The target is a YdhG-like domain-containing protein from Dyadobacter.

Target sequence: MAASKPKTIDEYIAGFPDDVQAVLRQIRAEIRTVAPEAVETISYDMPTFNLNGTYLIYFAGWKKHVALYPISESIFQKLSEELSGYKGSKGSVHFPLNKPMPLGLIRKIVALRIGENEAAAK

Starting binder: SNNDAGLSPEKRRLRRILHRVQGEINVLKVYIKEQREEGSEISDIQSSVRYLKDAQREFAYHLRLFLQ

Backbone model:
């Protein structure tokens, strides 16, 4: 049967191995802590948090890492030392699954994204 | 109203929508690039990007007509 696309972040996470599920739940929890008013959804098959009527942050689980989107040039510059040890594309950062999640850094990224989201809503 | 004080509420709303759509397109481009790198299936996401680009083009067209 063709796989159903997840409609909730819970459904999305359930499709991963148990150890990856725990990591994804940690990231979800940090985003909720920093942005308690953000609304969860799925957009483009990705876990999505919306704030102020538009996207705040996306995250995705990959085979060997978890990725966050979007990471703006400004965020890369403001957090350059902390981000320098992580791979990613222009606009993303990758956190390897074989290392502890840098939850403090993730909270800083979400906080900076809140500022960008608020500016875009004006 | 008659464009007093510059930008109307409707123009501000339309501009915010266009900025949001462009940001979403940028995220999807990065995500699709990473799907290719991982060897994942990307067909549905590429269709979403094309749909968003078409919607962005239509919004920009209507905004241009509205401003004339």
């Amino acid at each position: 049967m063709a796989a159903s696309k997840p409609k909730t972040i819970d459904e999305y996470i359930a499709g991963f191995p148990d150890d990856v599920q725990a990591v994804l739940r940690q990231i979800r929890a940090e985003i909720r802590t920093v942005a308690p008013e953000a609304v969860e959804t799925i957009s483009y098959d990705m876990p999505t948090f919306n704030l102020n009527g538009t996207y705040l942050i996306y995250f995705a689980g990959w085979k060997k890492h978890v990725a966050l989107y979007p990471i703006s040039e400004s965020i890369f510059q403001k957090l350059s030392e902390e981000l320098s040890g992580y791979k990613g594309s222009k606009g993303s950062v990758h956190f390897p699954l074989n290392k502890p999640m840098p939850l403090g850094l993730i909270r800083k990224i979400v906080a900076l994204r809140i500022g960008e989201n608020e500016a875009a809503a004006k | 109203s008659n464009n007093d004080a510059g930008l109307s509420p409707e123009k501000r709303r339309l501009r915010r929508i266009l900025h949001r759509v462009q940001g979403e397109i940028n995220v999807l481009k990065v995500y699709i690039k990473e799907q290719r790198e991982e060897g994942s299936e990307i067909s549905d996401i590429q269709s979403s990007v094309r749909y968003l680009k078409d919607a962005q083009r239509e919004f920009a067209y209507h905004l241009r007509l509205f401003l004339q």

All structures and binding outcomes here are model predictions, and experiments might show otherwise.

## Trial 1

Problem: The starting binder is the first working design. How does it fare with E24->M, L28->M and E34->P in helix 1, plus L52->F in helix 2?

Solution: Computed binding goes down sharply, with no reliable placement on the target. The swaps remove the groups that hydrogen-bond from E24 to target Y44 and from E34 to target Y69, S89, S92 and H94. Proline may also disrupt the helix.

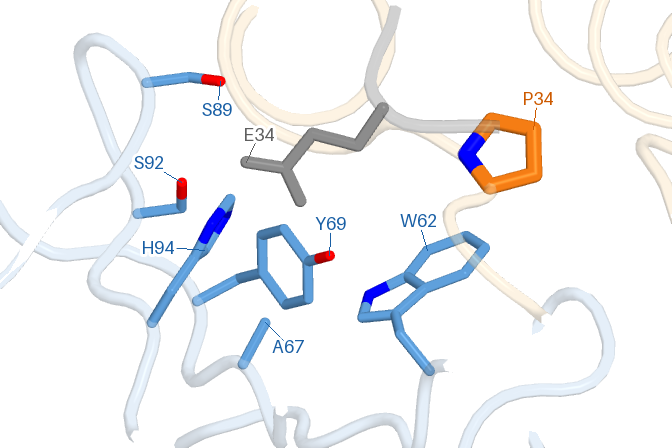
E34->P overlaid on the earlier pose near target Y69 and H94, with the old side chain gray, the new orange and target residues blue. Only one of the repeated predictions is pictured each time, with dashes for its possible hydrogen bonds; only those that persist from model to model count as bonds in the text.

## Trial 2

Problem: What follows from V27->E, L28->Y, E37->N and E38->D, all in helix 1?

Solution: The variant is a poorer predicted binder. V27 lies against target Y58, Y69 and P70, a patch that probably disfavors charge, and glutamate loses the Y69 contact. D38 gains hydrogen bonds to target K63, but E34 loses its bond to target S89.

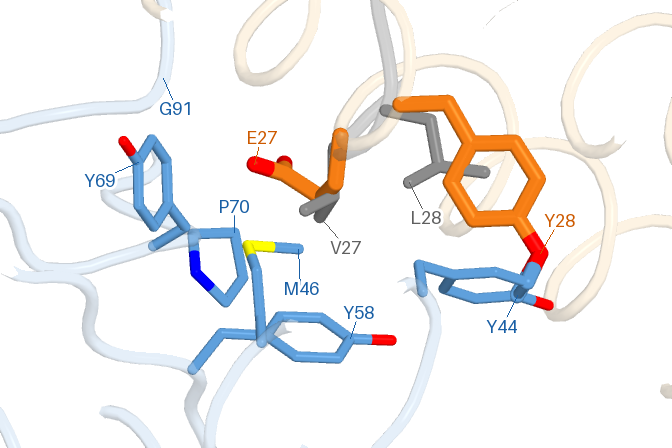
V27->E and L28->Y beside target Y44, Y58, Y69 and P70.

## Trial 3

Problem: What happens when helix 1 takes R16->Y, R20->N, E24->M and E34->L?

Solution: It comes out far behind in the prediction, with no trustworthy pose. Neither methionine nor leucine can replace the glutamates' hydrogen bonds, and R20's contacts with target T54 and Y55 may suffer too.

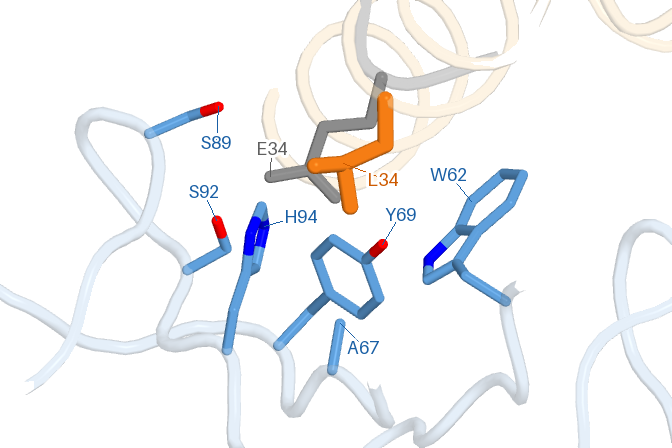
E34->L overlaid on the earlier pose near target Y69, S92 and H94.

## Trial 4

Problem: How do E34->Q, E38->V and the loop swap S40->T fare?

Solution: Predicted binding falls steeply, and the pose is uncertain. Glutamine keeps E34's size without its charge, hinting that the carboxylate matters, but replacing E38 beside target W62 could also contribute.

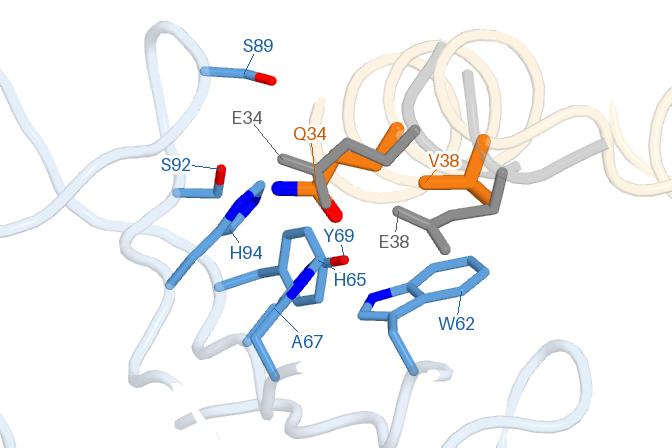
E34->Q and E38->V overlaid on the earlier pose near target W62 and H94.

## Trial 5

Problem: What comes of D4->N in the opening loop, with Y51->D and A55->L in helix 2?

Solution: Computed binding goes up, and all three swaps enter the working design. None of these positions steadily touches the target before or after, so the contacts do not explain the gain.

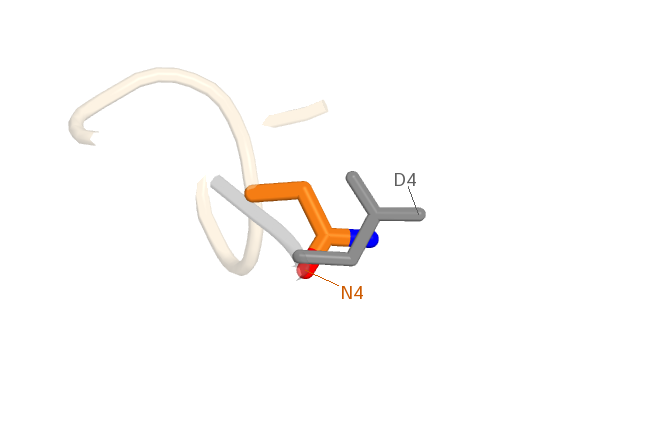
D4->N, with no target residue near enough to draw.

## Trial 6

Problem: Where do N3->P, E38->D, S43->A and H62->N leave the binder?

Solution: It comes out far ahead in the prediction and becomes the working design. The shorter D38 stays against target W62 and adds backbone-mediated hydrogen bonds with target K63, while the other swapped residues make no steady contact. Binder S47 now bonds to target K5 and D51 meets target Y44, although binder D44 loses its salt bridge to K5. No swap can be credited alone.

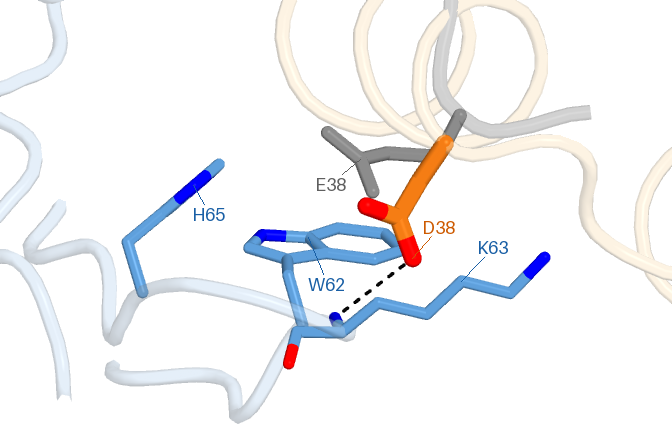
E38->D beside target W62, K63 and H65.

## Trial 7

Problem: What do E24->W, E34->A and D38->N do in helix 1?

Solution: They make a much poorer predicted binder that cannot be placed reliably. Alanine cannot reach E34's polar partners, and tryptophan may crowd the spot where E24 bonds to target Y44.

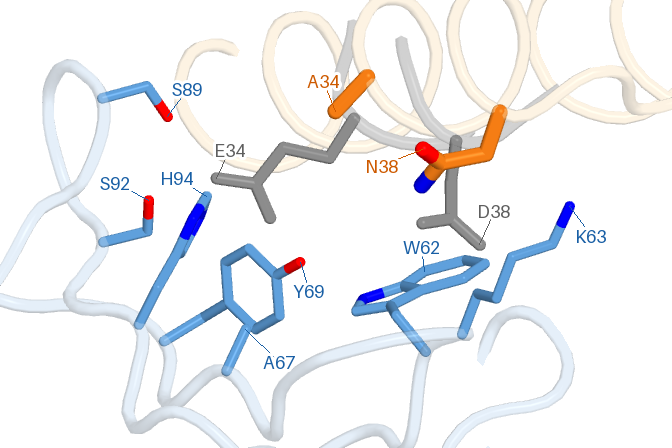
E34->A and D38->N near target W62, K63 and H94.

## Trial 8

Problem: How does helix 1 respond to R20->L, G23->A, Y31->K and E34->N?

Solution: Computed binding goes down. N34 touches target W62 but loses all of E34's hydrogen bonds, plausibly because it is shorter and neutral. New bonds from L20's backbone to target Y55 and from K31 to the backbone of target Y44 apparently fail to compensate.

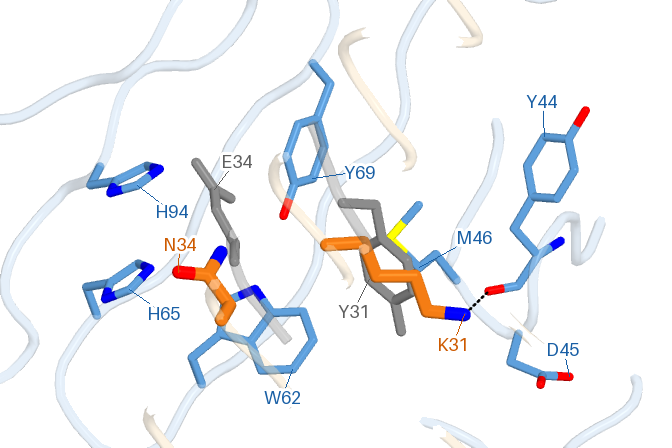
E34->N and Y31->K near target Y44, M46 and W62.

## Trial 9

Problem: What is the effect of R12->Q, Y31->F and R57->A?

Solution: Predicted binding holds about level, and the swaps are not kept. F31 preserves Y31's contacts with target M46 and W62, suggesting that the hydroxyl is dispensable. Binder positions 12 and 57 have no steady target contact.

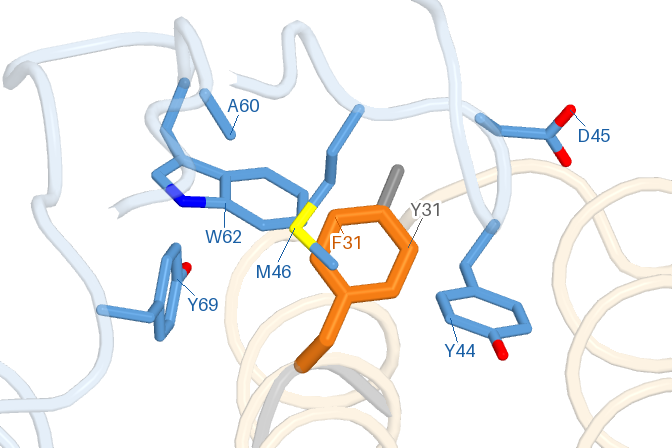
Y31->F beside target M46 and W62.

## Trial 10

Problem: How do Y31->V, the loop swap G39->V and S47->H in helix 2 compare with the working design?

Solution: They come out far behind in the prediction. V31 still meets target M46 and W62, though it may cover them less well than a ring. H47 loses serine's hydrogen bond to target K5, and E34 loses its bond to target Y69.

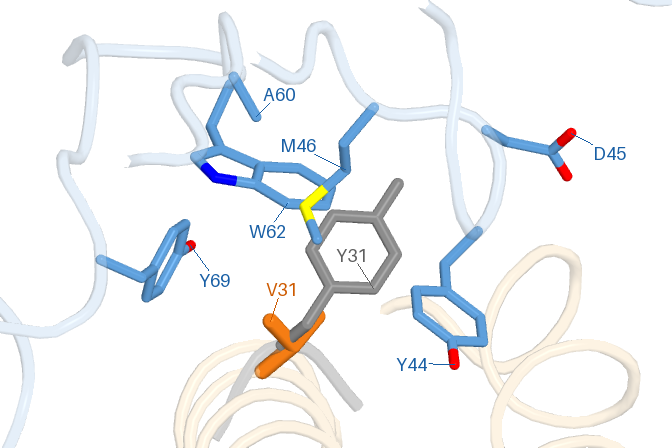
Y31->V beside target M46, W62 and Y69.

## Trial 11

Problem: What results from V27->P, E34->L and L55->A?

Solution: Computed binding drops heavily, leaving no dependable pose. Proline may distort helix 1, and leucine cannot make E34's side-chain hydrogen bonds. Alanine also trims L55, which in the working design now rests against target Y44.

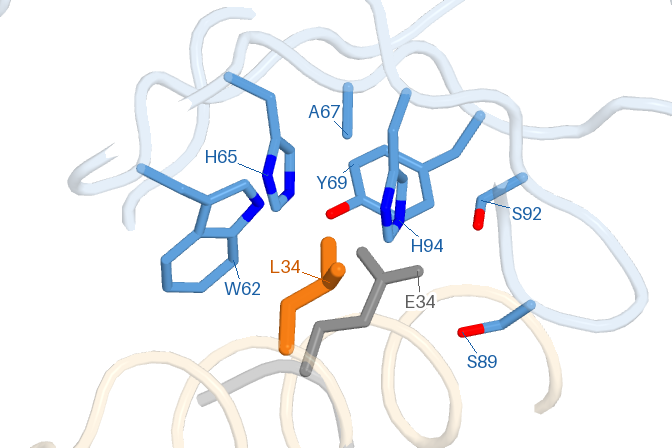
E34->L overlaid on the earlier pose near target Y69, S89 and H94.

## Trial 12

Problem: What if V27->I accompanies the helix 2 reversions A43->S and D51->Y?

Solution: This is a far poorer predicted binder. I27 keeps valine's contacts and adds target Y55, but binder positions 51 and 55 lose target Y44, and S47 loses target K5. A loosened helix 2 is a plausible cause.

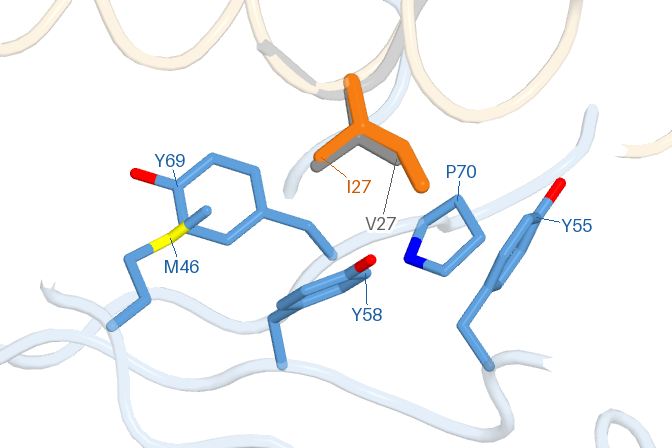
V27->I among target Y55, Y58, Y69 and P70.

## Trial 13

Problem: How does the binder do with R16->L, Y31->F and D38->W?

Solution: It falls far behind in the prediction, and its placement is unclear. Y31->F was tolerated in trial 9 and R16 only grazes the target, so suspicion falls on the bulky tryptophan where D38 meets target W62 and K63.

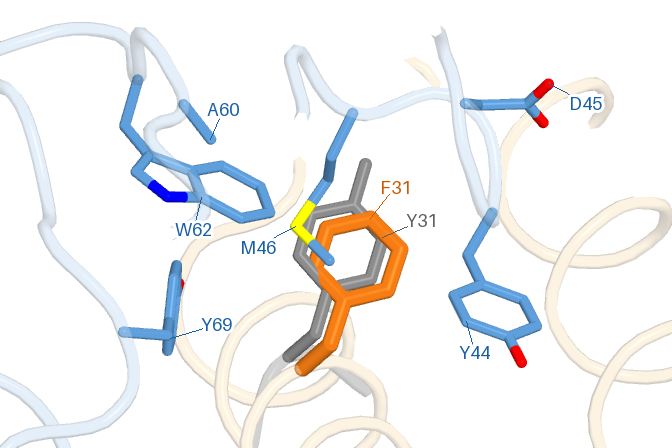
Y31->F near target M46, A60 and W62.

## Trial 14

Problem: What do K33->L and D38->R in helix 1 bring, together with L55->E in helix 2?

Solution: Computed binding goes down a long way. L33 loses lysine's hydrogen bond to target S89, R38 trades the bonds with target K63 for one to target H65, and charged E55 gives up leucine's contact with target Y44. Binder S47 and D51 also lose their partners, so both helices may share the cost.

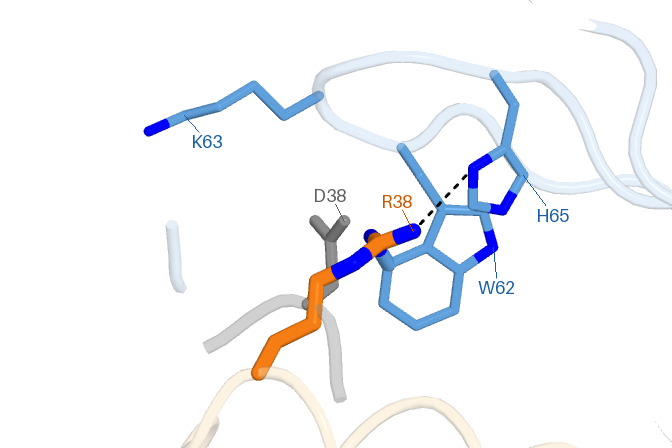
D38->R beside target W62, K63 and H65.

## Trial 15

Problem: What happens with E24->Q, Y31->F, E34->M and D51->P?

Solution: The result is a much poorer predicted binder without a credible pose. The hydrogen-bonding carboxylates of E24 and E34 are gone, and proline may bend helix 2 where it meets target Y44.

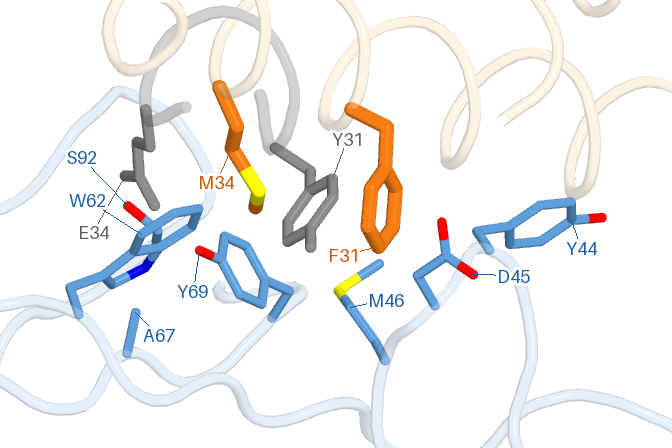
E34->M and Y31->F overlaid on the earlier pose near target M46, W62 and Y69.

## Trial 16

Problem: How do L28->F, V30->I and D38->L in helix 1 turn out?

Solution: They come out far behind in the prediction. The binder shifts, and position 28 loses target Y44, position 30 loses target Y69, and position 38 loses target W62 and K63. The larger side chains may not fit the earlier pose.

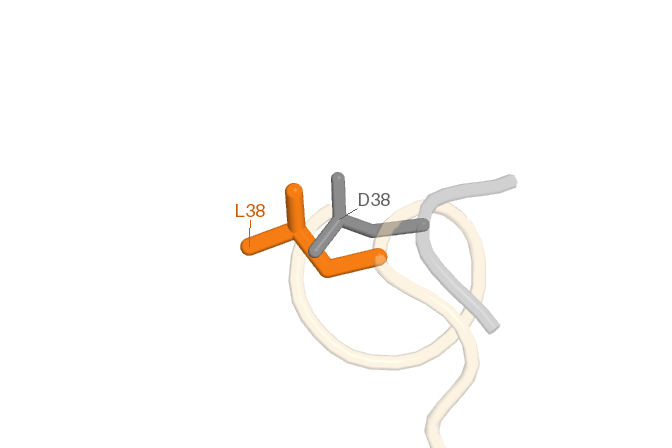
D38->L with the old binder overlaid on the new pose and no target residue near enough to draw.

## Trial 17

Problem: What follows when R20->E, E24->K, E37->L and S48->D change the binder's charges?

Solution: Computed binding goes down sharply, and no pose is convincing. Reversing the charges of R20, against target T54 and Y55, and E24, bonded to target Y44, may upset that end of the interface.

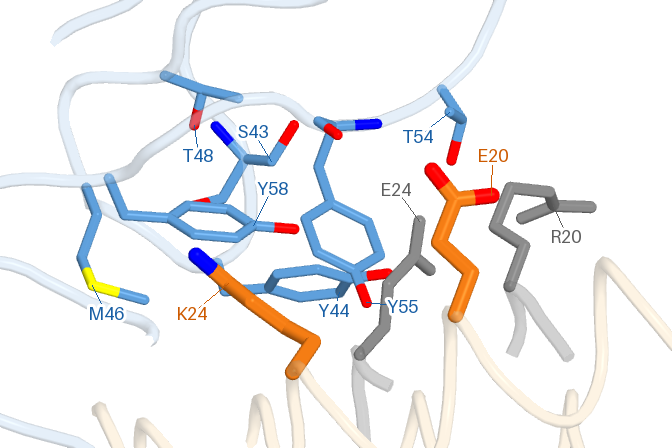
R20->E and E24->K overlaid on the earlier pose near target Y44, T54 and Y55.

## Trial 18

Problem: Where do R16->I, Y31->L, E34->V and D38->V lead?

Solution: They give a far poorer predicted binder whose position is unresolved. Nonpolar side chains probably cannot stand in for E34's hydrogen bonds, and Y31's ring is also removed from beside target M46 and W62.

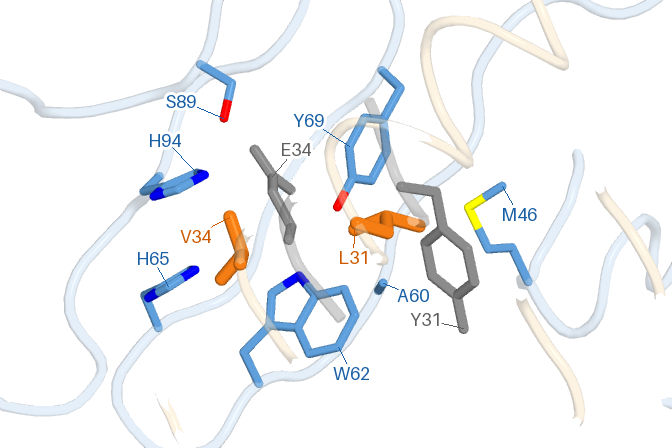
E34->V and Y31->L overlaid on the earlier pose near target M46, W62 and H94.

## Trial 19

Problem: What does the reversion D38->E do, alongside I42->E and R57->A in helix 2?

Solution: Computed binding is essentially unchanged, and the working design stays. E38 keeps target W62 but loses the bonds to target K63, while the other swapped residues make no steady contact. Those bonds therefore seem unlikely to explain trial 6's gain by themselves.

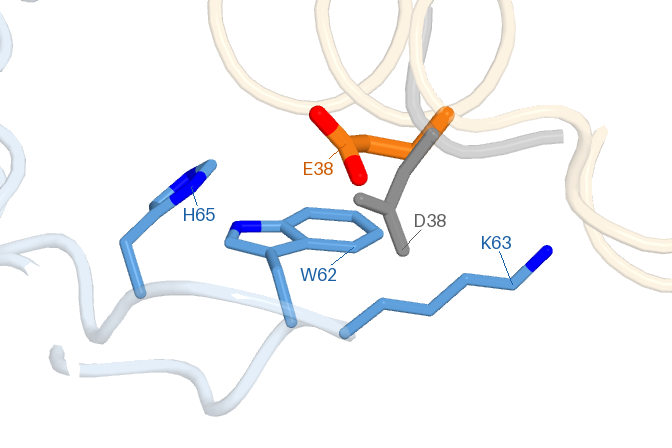
D38->E beside target W62, K63 and H65.

## What the target wants

The best design comes from trial 6 and is a far better predicted binder than the start. It carries N3->P, D4->N, E38->D, S43->A, Y51->D, A55->L and H62->N.

Final binder: SNPNAGLSPEKRRLRRILHRVQGEINVLKVYIKEQREDGSEIADIQSSVRDLKDLQREFAYNLRLFLQ

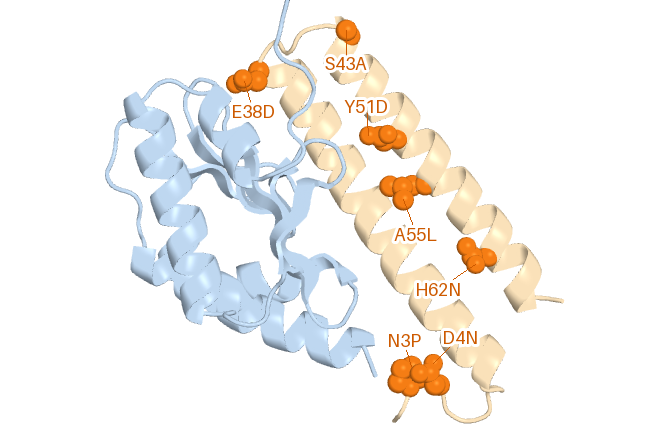
The final complex, with the target pale blue, the binder pale orange and side chains changed from the start as orange spheres.

The predictions favor glutamate at binder position 34, hydrogen-bonded to target Y69, S89, S92 and H94, and at 24, bonded to target Y44. Every variant replacing either fell behind, though always with other swaps present. Between them, the predictions favor modest nonpolar side chains: V27 against target Y58, Y69 and P70, L28 against target Y44, and V30 against target Y69. Binder position 31 suits an aromatic ring, Y or F, beside target M46 and W62, and position 38 accepts D or E beside W62. In helix 2, the favored arrangement has S47 bonded to target K5, with D51 and L55 against target Y44.

The predictions disfavor combinations that put proline inside the helices, make the acidic interface positions nonpolar or positive, or add bulk or charge at binder positions 27, 28 and 30.